Q: The target is human MGME1, with this sequence: VPQNWFPIFNPERSDKPNASDPSVPLKIPLQRNVIPSVTRVLQQTMTKQQVFLLERWKQRMILELGEDGFKEYTSNVFLQGKRFHEALESILSPQETLKERDENLLKSGYIESVQHILKDVSGVRALESAVQHETLNYIGLLDCVAEYQGKLCVIDWKTSEKPKPFIQSTFDNPLQVVAYMGAMNHDTNYSFQVQCGLIVVAYKDGSPAHPHFMDAELCSQYWTKWLLRLEEYTEKKKNQ

The starting minibinder is: SPERLEEIIRKLEEAVKLFEEGKIYEAIDILWEVLEELLELIEETGDPELYEILLRVFEALDLIDEGRPEEAIRILEEAIRRLEELIE

Predicted starting complex, target first:
């Protein structure tokens, strides 16, 4: 149980559309500061099992590809992820069309993989937008806030070379989603809140992406786990 | 620590039962608990057999993700037998 409990939801805020809301999705700029990002907190507080898997994977890849080959492989994976997120932001932006973007972004297997998910996404409220939790002192950059099958969600897009049909196979992605959600719900740059999450895992070969919907109760359960990770991070930095 | 090995065995048996019942999410959660305990025991004992069992449990999780649960169950059952031999 975390020592410094803070609620994920804000009862003073609505999750319903307001007729006076802007028609353009929010894109709050990320500010450089000294407080940790969500991804930094998670990276510094990996579980023993996560560390084992990462090191084993790294060693196997280096054995297969060599160190230079591994470096090239990881650089390419990072570039593919970046292009995927750029394509999604373009697709979801109301002022842009895919014809105004590099057509090679459209030919990605990852974009094909998510097509059936995108058909259920509407009402985009934020894209690539910064969040800050001033009380708990962390920041993040959320991918998307939109309705998925009628539920307003924080949506996180991921690429994977392995199937992830179960939310447990997505490691820390649920913590990332709820950390963004909790920050957004208490960030003065936002006037609404979100109570659901969605993790979408896309595949390079175009296989149908796996959606992992998180209702409010599941978000609350992962929020508790996020608070413990943040507490662990804070304690580690105090002892450095 | 026969008691810790016996607890791991009970958890693996529960996970197999849950997989057979189609309760995949619960079974996966138990396997992650088993992996944590195995890692602690390996650090304490240096036992290479526990390391091999750890790898088999990870392999079972991969098979579950790949839609091959019957193969995953067979691997877990073998891991249980190997753990039982360590107690004897």
């Amino acid at each position: 149980v975390p020592q410094n409990w803070f609620p994920i939801f804000n009862p003073e805020r609505s999750d319903k559309p307001n007729a006076s809301d802007p028609s353009v999705p929010l894109k709050i700029p990320l500010q450089r500061n000294v407080i940790p990002s969500v991804t930094r907190v998670l990276q510094q507080t990996m579980t023993k099992q996560q560390v084992f898997l990462l090191e084993r994977w790294k060693q196997r890849m280096i054995l297969e590809l060599g160190e230079d080959g591994f470096k090239e492989y990881t650089s390419n994976v990072f570039l593919q992820g970046k292009r995927f997120h750029e394509a999604l932001e373009s697709i979801l932006s109301p002022q842009e069309t895919l014809k105004e973007r590099d057509e090679n972004l459209l030919k990605s297997g990852y974009i094909e993989s998510v097509q059936h998910i995108l058909k259920d996404v509407s009402g985009v409220r934020a894209l690539e937008s910064a969040v800050q939790h001033e009380t708990l002192n962390y920041i993040g950059l959320l991918d998307c806030v939109a309705e998925y099958q009628g539920k307003l969600c924080v949506i996180d897009w991921k690429t994977s070379e392995k199937p992830k049909p179960f939310i447990q196979s997505t490691f820390d992605n649920p913590l990332q989603v709820v950390a963004y959600m909790g920050a957004m719900n208490h960030d003065t740059n936002y006037s609404f809140q979100v109570q659901c999450g969605l993790i979408v895992v896309a595949y390079k070969d175009g296989s149908p992406a796996h959606p992992h919907f998180m209702d409010a109760e599941l978000c609350s359960q992962y929020w508790t786990k996020w608070l413990l990770r943040l507490e662990e991070y804070t304690e580690k930095k105090k002892n450095q | 620590s026969p008691e810790r090995l016996e607890e791991i065995i009970r958890k693996l048996e529960e996970a197999v039962k849950l997989f057979e019942e189609g309760k995949i999410y619960e079974a996966i959660d138990i396997l992650w608990e088993v992996l944590e305990e195995l890692l602690e025991l390996i650090e304490e004992t240096g036992d290479p057999e526990l390391y091999e069992i750890l790898l088999r449990v990870f392999e079972a999780l991969d098979l579950i993700d790949e839609g091959r649960p019957e193969e995953a169950i067979r691997i877990l059952e073998e891991a249980i037998r190997r753990l039982e031999e360590l107690i004897e």

A: All structures and binding effects here, however plausible, are predictions rather than measurements.

Q: Would the Y25E variant outcompete the starting design?

A: Plausibly not; they look evenly matched. On binder helix 2, Tyr25 touches target Phe166, Ile167 and Gln168. Glutamate loses Ile167 and a backbone hydrogen bond to Gln168, while binder Asp62 gains a possibly compensating salt bridge to target Lys162. The start remains the parent sequence.

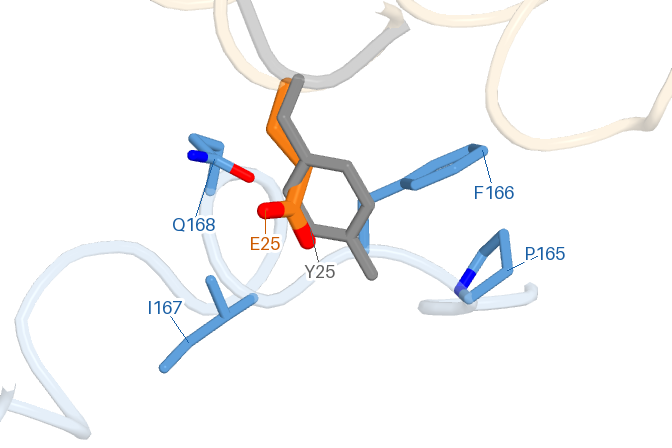
Y25E, old side chain gray and new orange, with target Phe166, Ile167 and Gln168 in blue. Here and below, any dashes link polar atoms that lie close in one sampled model; the text follows the consensus of the predictions, so the two can differ.

Q: Is I24R/L35Q/L39I positive, negative or null for affinity?

A: Most likely strongly negative. No reliable binding arrangement emerges, so contacts cannot explain it. Arginine may suit target Phe166 poorly compared with the binder's nonpolar Ile24.

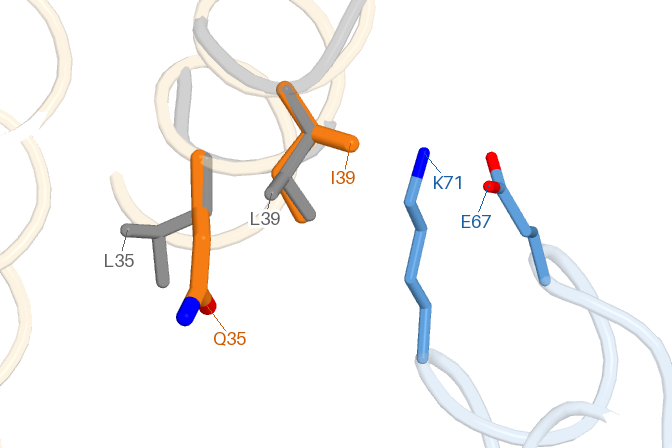
L39I and L35Q near target Glu67 and Lys71, with the old binder overlaid on the new pose.

Q: Would Y25E/I28L/Y51F compromise the binder's hold?

A: Yes, severely, by prediction. Tyr51, on binder helix 3, lies against target Phe52 in the parent sequence. Losing its hydroxyl might matter, but the variant's placement is too uncertain to say.

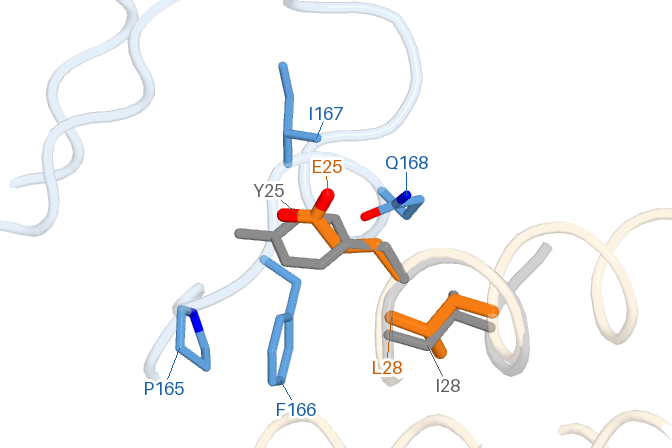
Y25E and I28L beside target Phe166 and Gln168.

Q: Would Y25E/I28L/L39M be a step backward?

A: No, a predicted step forward, and it becomes the parent sequence. Binder Leu28 keeps target Phe166 and Gln168, while Glu25 touches only Gln168. Binder Met39 keeps target Lys48 and Phe52 but leaves Gln49, and binder Glu43 now reaches Lys48. The contrast with the previous step suggests that keeping Tyr51, adding Met39, or both matter.

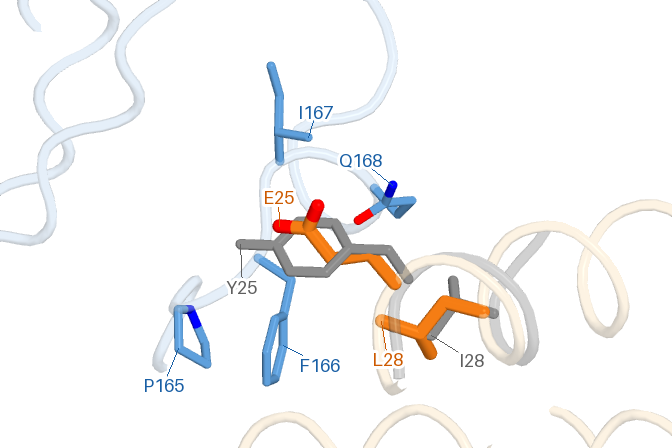
Y25E and I28L with target Pro165 through Gln168.

Q: Following M39L/P48L, how does the binder compare with the parent sequence?

A: It is predicted to bind slightly worse. Binder Leu39 regains target Gln49, but Glu43 loses target Lys48. Binder position 48 makes no lasting contact either way, and the cause is unclear.

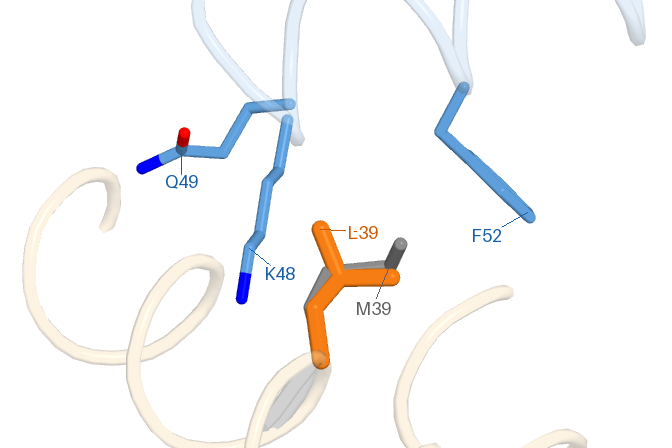
M39L beside target Lys48, Gln49 and Phe52.

Q: Would M39L/L55Y outcompete the parent sequence?

A: No, it is expected to lose badly, with no dependable docking. Binder Leu55 normally rests against target Phe52 and Arg56. Since the previous step includes M39L at little cost, crowding by tyrosine is the likelier explanation.

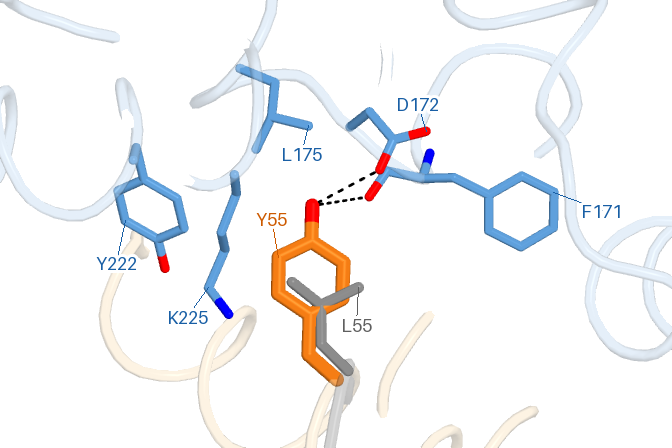
L55Y near target Phe171, Leu175 and Tyr222, with the old binder overlaid on the new pose.

Q: How does L28Y/E59D rate for affinity: positive, negative or null?

A: Negative, most likely. Binder Tyr28 keeps leucine's partners, target Phe166 and Gln168, and adds a hydrogen bond to Ser169. Binder position 59 has no steady partner before or after. These contacts do not explain the decline.

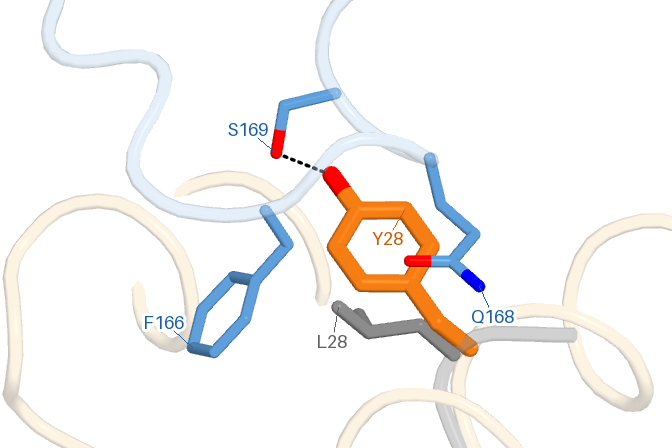
L28Y with target Phe166, Gln168 and Ser169.

Q: Would I24Y/W32R/Y51W/F58E/D65L compromise the hold?

A: Yes, the predicted loss is large, and the binder cannot be placed reliably. In the parent sequence, Trp32 meets target Gln49 and Phe171, and Phe58 meets target Phe52 and Leu53. Charges probably suit these largely nonpolar surfaces poorly, though no single replacement can be blamed.

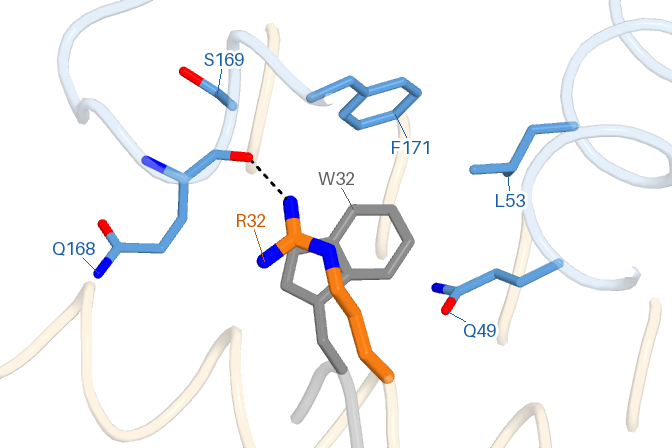
W32R among target Gln49, Leu53 and Phe171.

Q: Would E25S/M39L/F58M/E59D/E66Y set the binder back?

A: No, it is a slight predicted advance and becomes the parent sequence. Binder Ser25 hydrogen-bonds to target Gln168, which glutamate only touches. Flexible Met58 keeps target Phe52 and Leu53 and adds Arg56, while Tyr66 settles against target Pro163, which glutamate merely grazes. Binder Leu39 trades target Lys48 for Gln49, and binder Asp59 has no steady partner. The credit cannot be divided.

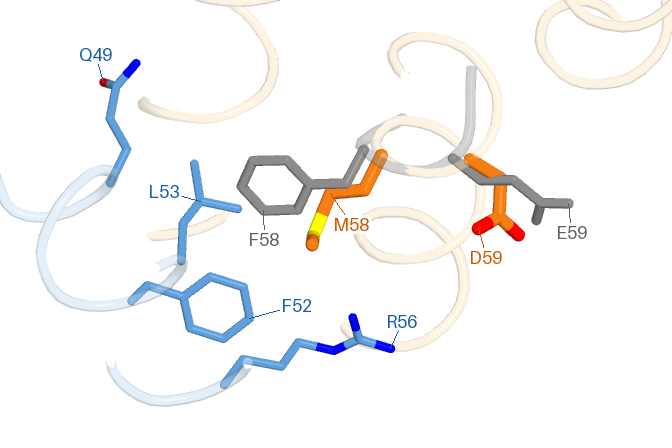
F58M and E59D near target Phe52, Leu53 and Arg56.

Q: After S25E/D65E, how does binding compare?

A: It is predicted to be worse. Binder Glu25 loses serine's hydrogen bonds to target Gln168, and binder Asp29 loses its own. The longer Glu65 still bonds to target Ser169 but leaves Pro165. Short side chains may fit this polar patch better.

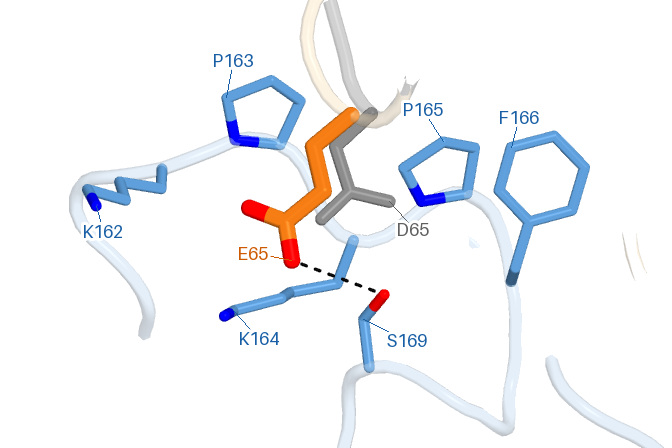
D65E beside target Pro165 and Ser169.

Q: Would L35M/M58I outcompete the parent sequence?

A: Yes, plausibly it would, and it is carried forward. Binder Met35 reaches target Gln49 and Leu53, where leucine has no steady contact. Binder Ile58 keeps target Phe52 and Leu53 but drops Arg56. Methionine's length may fill a gap, though the two replacements are not separated.

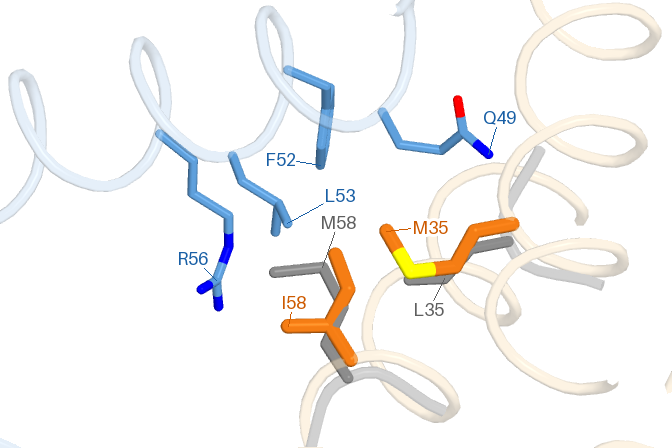
M58I and L35M with target Gln49, Phe52 and Leu53.

Q: Is S25D/M35L/I58M positive, negative or null for affinity?

A: Strongly negative, most likely. Binder Leu35 only brushes target Gln49 and Leu53, Met58 trades target Phe52 for Arg56, and Asp25 loses the backbone hydrogen bond to target Gln168. Undoing the previous step while disturbing that bond probably weakens both patches.

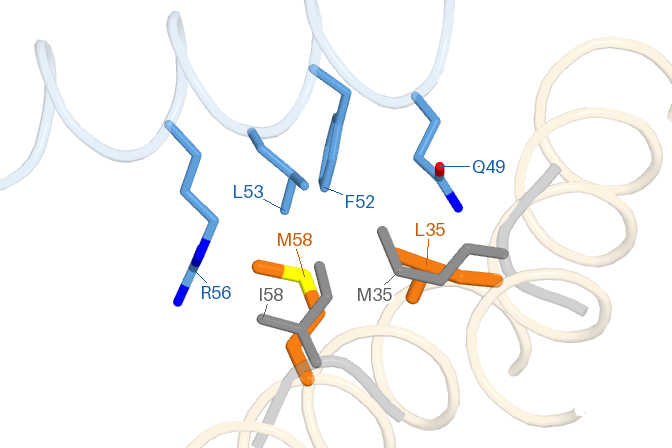
I58M and M35L with target Phe52, Leu53 and Arg56.

Q: Would L39I/L61W loosen the binder's hold?

A: Unlikely; the modelled hold tightens, giving a new parent sequence. On binder helix 3, Leu61 has no steady contact, whereas Trp61 lies against target Gln168 and hydrogen-bonds to Ser169. Binder Ile39 keeps leucine's partners, and elsewhere Glu40 reaches target Lys48 and Leu55 regains target Phe52. Tryptophan's large ring and hydrogen-bond donor may explain the gain, but isoleucine could contribute.

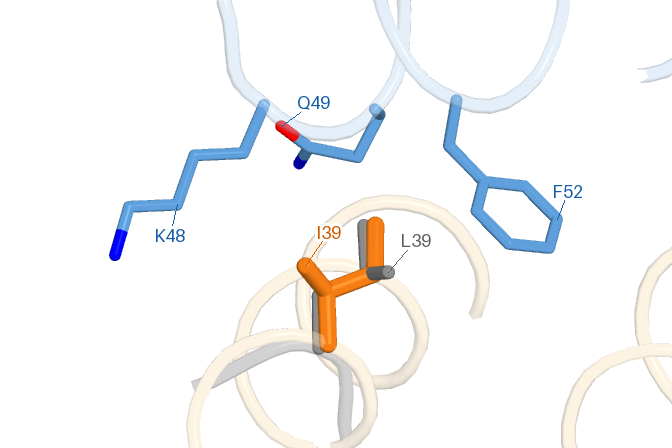
L39I beside target Lys48, Gln49 and Phe52.

Q: Would L54V be a step backward?

A: No, the prediction is more like standing still, so the parent sequence stays. Binder Val54 touches target Phe52 as leucine does, suggesting that a smaller nonpolar side chain suffices, although binder Ser25 loses a hydrogen bond to target Gln168.

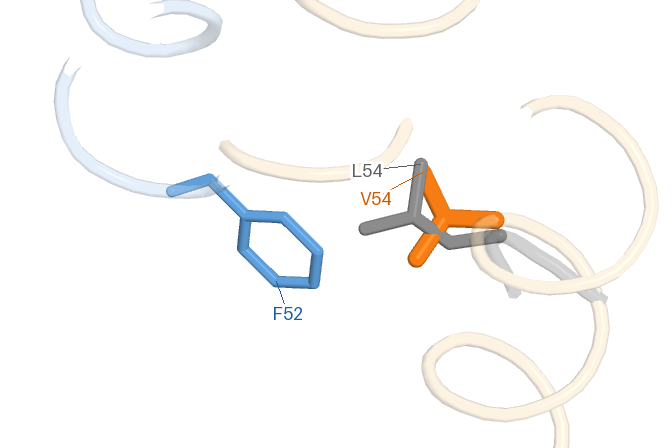
L54V next to target Phe52.

Q: Which design is best overall?

A: The one from the L39I/L61W step, predicted to bind far better than the start. It carries Y25S/I28L/L35M/L39I/F58I/E59D/L61W/E66Y: SPERLEEIIRKLEEAVKLFEEGKISEALDILWEVMEELIELIEETGDPELYEILLRVIDAWDLIDYGRPEEAIRILEEAIRRLEELIE

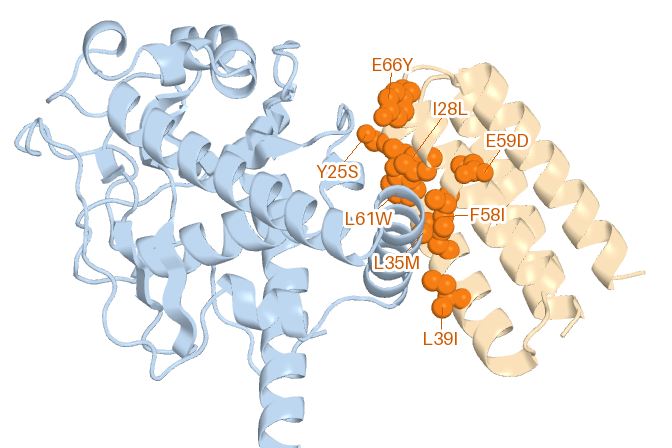
The final complex, target pale blue and binder pale orange, with side chains that differ from the start as orange spheres.

Q: What does this target want from a binder?

A: The predictions favor nonpolar cover for target Phe52 and Leu53, supplied by binder Trp32, Met35, Ile39, Tyr51, Leu55, Ile58 and leucine or valine at 54. Binder Ile24, Leu28 and Ile64 likewise cover target Phe166, and Tyr66 meets target Pro163.

They also favor hydrogen bonds to target Gln168 and Ser169, from the binder's short Ser25, Asp29 and Asp65 and its bulky Trp61. Acidic binder residues at 40, 43 and 62 pair with target Lys48 and Lys162.

They disfavor designs with charges at binder positions 24, 32 or 58, tyrosine at 28 or 55, or an acid replacing Ser25. Those warnings come from combined replacements, so each remains an inference.